# A Nanobody Against a DUF7674 Domain-Containing Protein: A Study in Interface Chemistry

The target was a DUF7674 domain-containing protein, a member of a family named for a domain of unknown function; the chain used may be only one domain of it.

Target sequence: MNNTLKEYLSYFFILSNEIEILLNEFEHEWGEDEDPPYIFLFSKVGKVIANNISYCDDKERLEIFSHIESGINSGDEYLSTAVATGLIEALVNTSDGNPELWDRIEDYLGTESKKYALAWKNFGQ

The site combined helical residues, among them Ile39, Phe40, Thr81, Thr85, Glu89 and Asn93, with loop residues such as Glu29, Trp30, Asp35 and Phe123. It was largely greasy and aromatic, with acidic residues around it. The structures were all computed, and so were the verdicts on binding, which rest on scores of those predicted interfaces; nothing was measured.

The binder was a nanobody, numbered sequentially along its chain.

Starting binder sequence: QVQLQESGGGLVQPGGSLRLSCAASGRTFGIAFASWFRQAPGKEREFVAVAIFPFGLTFYADSVQGRFTVSRDDAKNTVYLQMNSLKPEDTAVYYCAIDARDGDTDFGLYWGQGTQVTVSS

Co-folded model of the target and the binder:
């Protein structure tokens, strides 16, 4: 596992044990691959975040989405791409058909995160 | 529910070409991104390629870079893997996986059943 991506994702472990389980399963399945498909790991993490955001208070939501924004703005091309496309797409996709969930996500998205989220939301219109 | 049907596999000589298709049917509004994986006999499944369609981004495993190309035909709701300059090492069952927007709250990847590619002289 890329150590930068592992450290980044470990921030979310306090949100749900599922995220640590996903990371461990990904390492078990793909740990010998030279080109692990990180976008799919980040997609699964985004789904867990979206499924748990309703149980977070305002401060927790601000912190989670600030961390997501920092990933996009990190300067690490692997990390920023995985966040912007895998994680953000999953937030949008999980909120499809659930306007209340989308509103909670949209209200907390940072500037760059929101640009990607709106692009994903409008895709396939 | 989205259903995937893979096709286009077969037997080909080294240096040859094949185009795999992955046709999506059912409730889908479009294919957000698609990926190809492969598994050779006795080996673990490995990543081959992914395309992220809204942003025109593609990523390939080093072993196929420059030889394989992912594309899509929105009108047919189909994703393709064009495989050129095939080598015996490319022999595997090829699987497609897609993340399609379908309005369902179950957001797992949709997987095909696989198509066999055999590169042999």
């Amino acid at each position: 596992m890329n150590n930068t991506l592992k450290e980044y994702l470990s921030y979310f472990f306090i949100l749900s044990n599922e995220i640590e389980i996903l990371l461990n399963e990904f390492e078990h399945e793909w740990g010998e691959d030279e080109d692990p498909p990180y976008i799919f790991l980040f997609s699964k993490v985004g789904k867990v975040i979206a499924n748990n955001i309703s149980y977070c208070d305002d401060k927790e939501r601000l912190e989670i989405f600030s961390h997501i924004e920092s990933g996009i703005n990190s300067g690490d091309e692997y990390l920023s791409t995985a966040v912007a496309t895998g994680l953000i797409e999953a937030l949008v996709n999980t909120s499809d058909g659930n306007p209340e969930l989308w509103d909670r996500i949209e209200d907390y998205l940072g500037t760059e995160s929101k640009k990607y989220a709106l692009a994903w939301k409008n895709f396939g219109q | 529910q989205v259903q995937l049907q893979e096709s286009g596999g077969g037997l080909v000589q080294p240096g040859g070409s094949l185009r795999l298709s992955c046709a999506a049917s059912g409730r889908t509004f479009g294919i957000a991104f698609a990926s190809w994986f492969r598994q050779a006999p006795g080996k673990e499944r490995e990543f081959v390629a992914v395309a992220i369609f809204p942003f025109g981004l593609t990523f390939y495993a080093d072993s196929v870079q420059g030889r394989f190309t992912v594309s899509r035909d929105d009108a047919k709701n189909t994703v393709y893997l064009q495989m050129n300059s095939l080598k015996p090492e490319d022999t595997a069952v090829y699987y497609c996986a897609i993340d399609a927007r379908d309005g369902d709250t179950d957001f797992g990847l949709y997987w095909g059943q696989g198509t066999q590619v055999t590169v042999s002289s």

In the starting model, binder residues Ala32, Ile52, Pro54 and Phe55 met the target's Trp120, while Phe33, Ser35, Val50 and Leu109 met its Phe40. Binder Arg45 formed a salt bridge with target Glu29, and binder Asp106 formed one with target Lys47. Each candidate below was compared with the baseline, the best design up to that point.

1. The first candidate carried Ala32Gly + Thr105Ser. Ala32, in CDR1, rested against the target's Trp120 and Phe123; Thr105, in CDR3, had no steady contact with the target. The interaction between the target and the Ala32Gly + Thr105Ser variant was predicted to suffer, and the baseline stayed. The variant's pose was too uncertain for new contacts to be read. Glycine's lack of a side chain may have cost contact with the two aromatics, though the pair did not separate the edits.

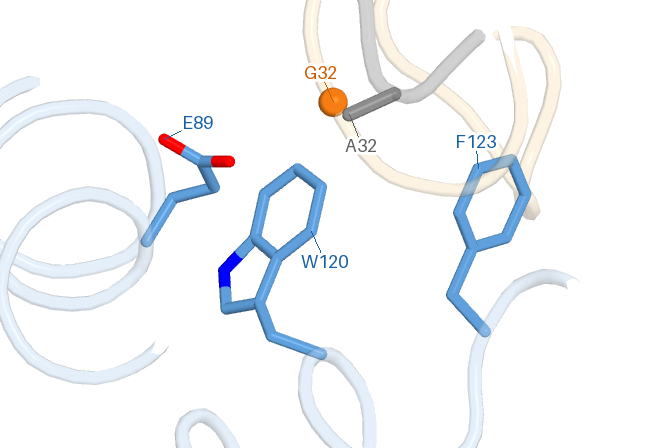
Ala32Gly, laid onto the earlier design's pose, near target residues Glu89, Trp120 and Phe123 (old side chain gray, new one orange, target residues blue). Dashes in these pictures mark polar contacts in a single prediction; the text counts only contacts that most of the models share.

2. The second candidate carried Ala100Trp + Arg101His, neighbors in CDR3. Ala100 made only slight contact with the target's Asn93, and Arg101 only slight contact with its Asn93 and Phe123. Carrying both edits, the binder was probably a weaker one than the baseline, which was kept. No dependable placement emerged. Tryptophan's bulk may have been hard to fit here, but the loss could equally have come from replacing the arginine.

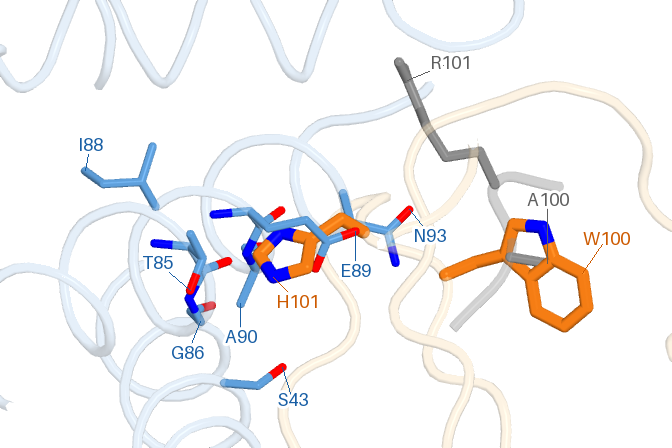
Ala100Trp and Arg101His, laid onto the earlier design's pose, near target residues including Thr85, Glu89 and Asn93.

3. The third candidate carried Ala32Gly alone, at the CDR1 position that touched the target's Trp120 and Phe123. Applied to this binder, the edit was predicted to be detrimental to binding the target, and the baseline stood. Again the model gave no trustworthy pose. With no second edit present, the loss belonged to Ala32Gly itself, and was consistent with the alanine's small nonpolar side chain being useful against the aromatics.

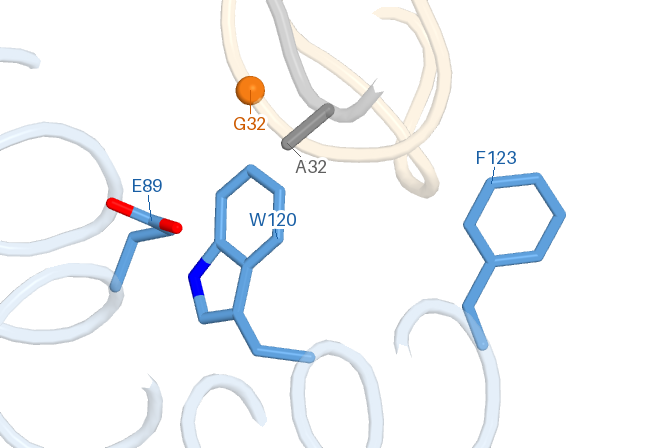
Ala32Gly as a single edit, near target residues Glu89, Trp120 and Phe123.

4. The fourth candidate carried Pro54Ala. Pro54, in CDR2, lay against the target's Trp120 and Phe123. For Pro54Ala and predicted binding to the target, the direction was downward; the baseline was unchanged. The variant's contacts could not be assigned with confidence. Alanine is smaller than proline, so it probably offered less nonpolar surface to the two aromatic rings.

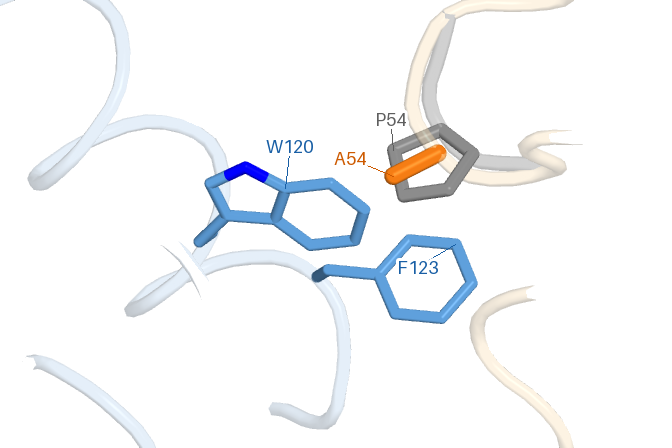
Pro54Ala, near target residues Trp120 and Phe123.

5. The fifth candidate carried Phe59Val. Phe59, at the CDR2 end of the binding surface, sat against the target's Thr81. The Phe59Val mutant was expected to bind the target less avidly than the baseline, which was retained. The predicted placement was unreliable. Valine is nonpolar too, but smaller and not aromatic, so lost contact area was the likeliest reason.

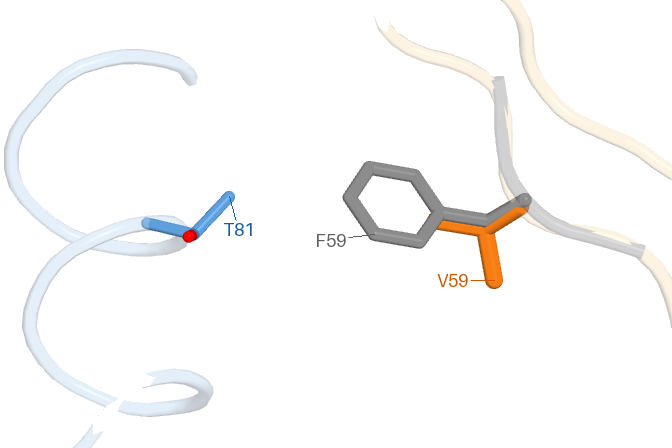
Phe59Val, laid onto the earlier design's pose, near target residue Thr81.

6. The sixth candidate carried Ile31Glu + Phe53Ile, the first in CDR1 and the second in CDR2. Both original residues only grazed the target's Phe123. The interaction between the target and this variant was predicted to be essentially unaffected, and the baseline was not replaced. Glu31 still grazed Phe123, while Ile53 rested on it more firmly. Elsewhere, binder Ala32 gained contact with target Glu89, but binder Arg45 lost its contact with target Trp30 and binder Arg72 its contact with Phe123. These gains and losses may have offset one another.

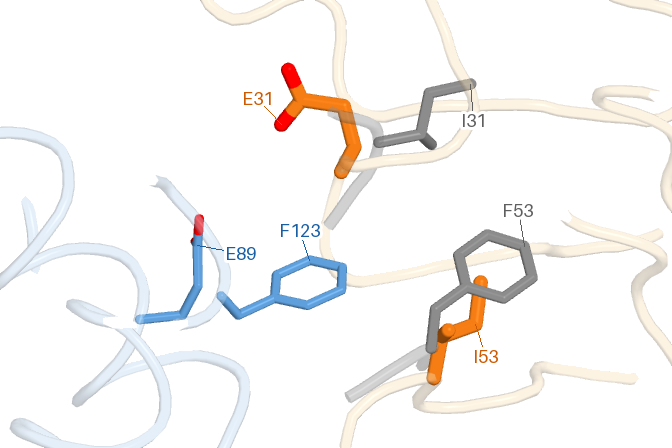
Ile31Glu and Phe53Ile, near target residues Glu89 and Phe123.

7. The seventh candidate carried Ala32Gly + Asp106Pro. Ala32 touched the target's Trp120 and Phe123, and Asp106, in CDR3, formed a salt bridge with its Lys47. Carrying both edits, the binder was probably a weaker one than the baseline, which remained in place. The pose was not reliable enough to show new contacts. Ala32Gly had already been unfavorable alone, so this result said little about Asp106Pro, although proline cannot form a salt bridge.

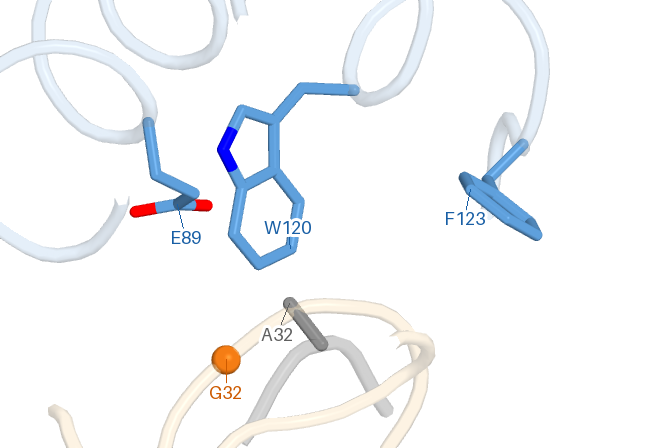
Ala32Gly, near target residues Glu89, Trp120 and Phe123.

8. The eighth candidate carried Asp99His + Arg101Gln in CDR3. Asp99 sat near the target's Glu89, which has the same charge; Arg101 brushed its Asn93 and Phe123. Applied together, these edits were predicted to be detrimental to binding the target, and the baseline was kept. No confident set of contacts replaced the old ones. Removing a like-charge pairing might have been expected to help, so losing the positive charge of Arg101 may have mattered more, but the edits were not tested apart.

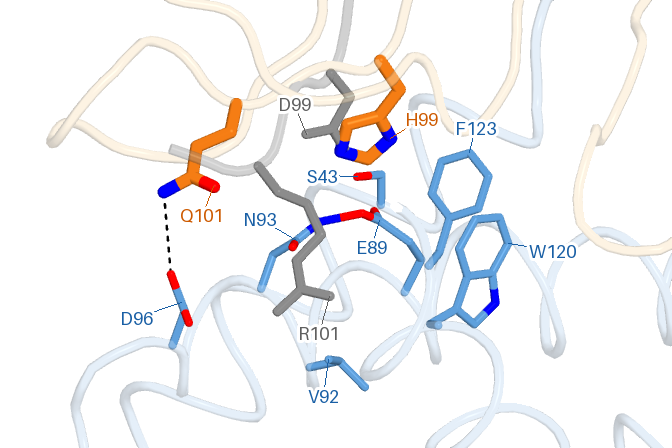
Asp99His and Arg101Gln, near target residues including Glu89, Asn93, Trp120 and Phe123.

9. The ninth candidate carried Ala32Met + Ser35Phe, both in CDR1. Ala32 met the target's Trp120 and Phe123, while Ser35 met its Phe40. For this pair and predicted binding to the target, the direction was downward, and the baseline held. The variant did not settle into a dependable pose. Both new side chains were much larger than the old, so crowding was a plausible cause, at either position or both.

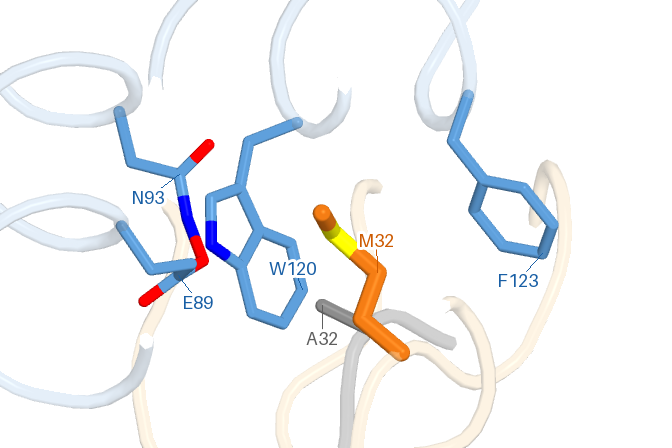
Ala32Met, near target residues Glu89, Asn93, Trp120 and Phe123.

10. The tenth candidate carried Phe29Tyr + Asp106Gly. Phe29, in CDR1, had no steady contact with the target; Asp106 held the salt bridge with its Lys47. The double mutant was expected to bind the target far more avidly than the baseline, and it became the new one. Tyr29 now rested on the target's Gly124, and Gly106 lightly touched its Asn93 and Asp96. Binder Phe33 gained contact with target Ile39 and Thr85, and binder Leu57 with Thr81, while several other contacts were lost. The contacts did not fully explain so large a gain, especially with a salt bridge gone, and neither edit could be credited alone.

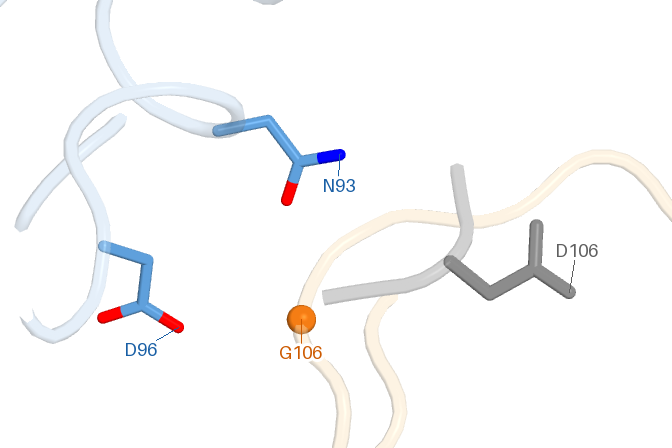
Asp106Gly, with the old binder laid onto the new pose, near target residues Asn93 and Asp96.

11. The eleventh candidate carried Ala32Gly, now on the new baseline, where Ala32 still lay against the target's Trp120 and Phe123. The interaction between the target and the Ala32Gly variant was predicted to suffer badly, so the baseline stayed. Here the contacts could be read: Gly32 only skimmed Glu89, Trp120 and Phe123. Binder Phe33 lost target Thr85, Leu57 lost Thr81 and Arg101 lost Phe123, despite some gains elsewhere. The missing methyl group probably weakened the contact with the aromatics.

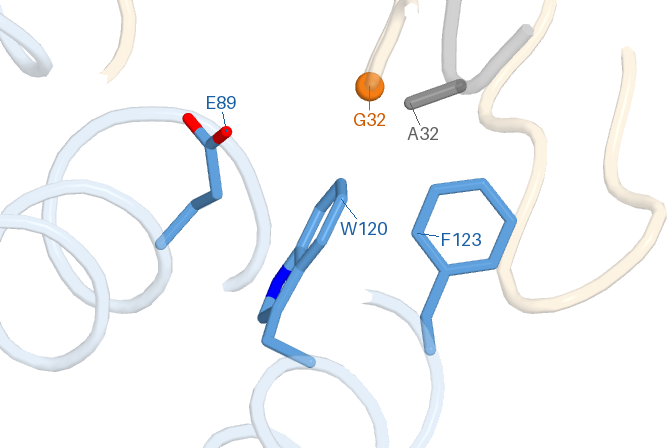
Ala32Gly on the newer baseline, near target residues Glu89, Trp120 and Phe123.

12. The twelfth candidate carried Phe59Ile + Phe107Gly. Phe59 lay against the target's Tyr78 and Thr81. Phe107, in CDR3, lay against its Glu89, Asn93, Trp120 and Phe123, and its backbone hydrogen-bonded to Asn93. Carrying both edits, the binder was probably a far weaker one than the baseline, which was kept. The resulting pose was uncertain. Two aromatic side chains had gone, one of them entirely, and the lost contact area probably told; the share due to each was unknown.

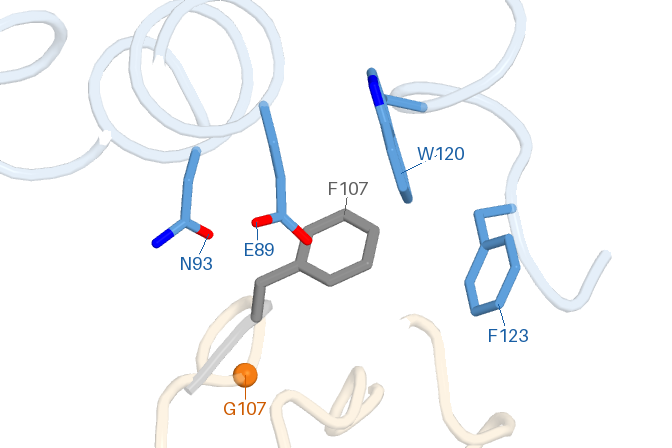
Phe107Gly, laid onto the earlier design's pose, near target residues Glu89, Asn93, Trp120 and Phe123.

13. The thirteenth candidate carried Tyr29Ser. Tyr29, in CDR1, rested on the target's Gly124. Applied to this binder, the edit was predicted to be beneficial for binding the target, and the variant became the baseline. Ser29 kept the contact with Gly124; binder Trp111 gained target Phe40, while binder Leu57 lost Thr81. A small side chain apparently sufficed beside a glycine, though the contacts gave no clear reason for the improvement.

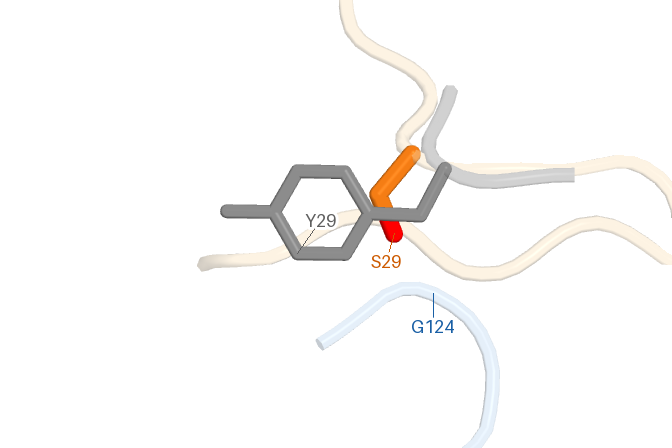
Tyr29Ser, near target residue Gly124.

14. The fourteenth candidate carried Ala32Val. Ala32 again lay against the target's Trp120 and Phe123. For Ala32Val and predicted binding to the target, the direction was steeply downward, and the baseline was unchanged. No reliable pose was obtained. Valine is only modestly larger than alanine, which suggested that this position had little room to spare.

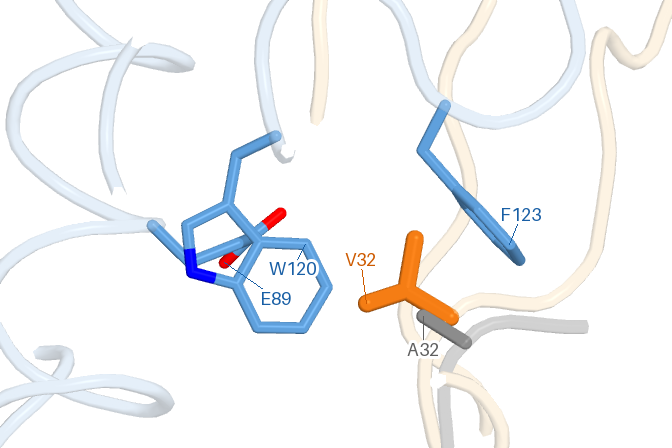
Ala32Val, near target residues Glu89, Trp120 and Phe123.

15. The fifteenth candidate carried Phe33Tyr + Leu57Arg. Phe33, in CDR1, touched the target's Ile39, Phe40 and Thr85; Leu57, in CDR2, made slight contact with its Thr81. The double mutant was expected to bind the target more avidly than the baseline, and replaced it. Tyr33 kept all three contacts, and Arg57 formed a hydrogen bond to Thr81. That added polar contact may have helped, but the edits were not separated.

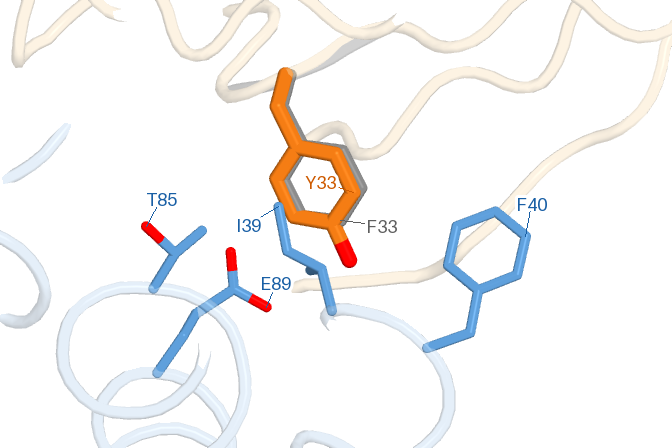
Phe33Tyr, near target residues Ile39, Phe40, Thr85 and Glu89.

This last variant was the overall best, predicted to be far better than the starting design. It differed from the start by Phe29Ser, Phe33Tyr, Leu57Arg and Asp106Gly.

Final binder sequence: QVQLQESGGGLVQPGGSLRLSCAASGRTSGIAYASWFRQAPGKEREFVAVAIFPFGRTFYADSVQGRFTVSRDDAKNTVYLQMNSLKPEDTAVYYCAIDARDGDTGFGLYWGQGTQVTVSS

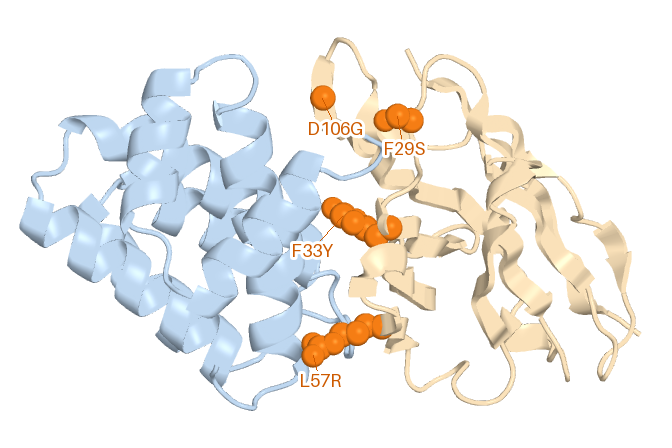
The whole final complex, with the target in pale blue, the binder in pale orange and the side chains that differ from the start as orange spheres.

What this target wants, as far as the predictions show, is a close-fitting, mostly nonpolar surface with a few well-placed polar contacts. The clearest lesson concerns binder position 32, against the target's Trp120 and Phe123. The predictions favor alanine there: glycine and valine each lost when tried alone, and methionine lost alongside a second edit. Proline is favored at position 54, against the same two aromatics, over the smaller alanine.

Position 59, near the target's Glu77, Tyr78 and Thr81, favors phenylalanine: valine lost alone, and isoleucine lost in a pair. Phenylalanine at 107 appears valuable against Glu89, Asn93, Trp120 and Phe123, though its removal was tested only together with the change at 59. At position 33, an aromatic side chain suits Ile39, Phe40 and Thr85, and tyrosine was tolerated within an improved pair.

Among polar positions, arginine at 57 can reach Thr81. Arginine at 101 is worth keeping, with some doubt: both pairs that replaced it lost, and in the final model its side chain hydrogen-bonds to the backbone of the target's Trp120, Lys121 and Phe123. Arginine at 45 pairs with the target's Glu29, a sensible use of positive charge near an acidic patch, though no edit tested it. At position 29, beside Gly124, serine is favored over tyrosine. Glycine at 106 came with a large gain, but only in company with another edit.

The predictions advise against trimming the aromatic and proline contacts, against enlarging position 32, and against assuming that every salt bridge must be preserved.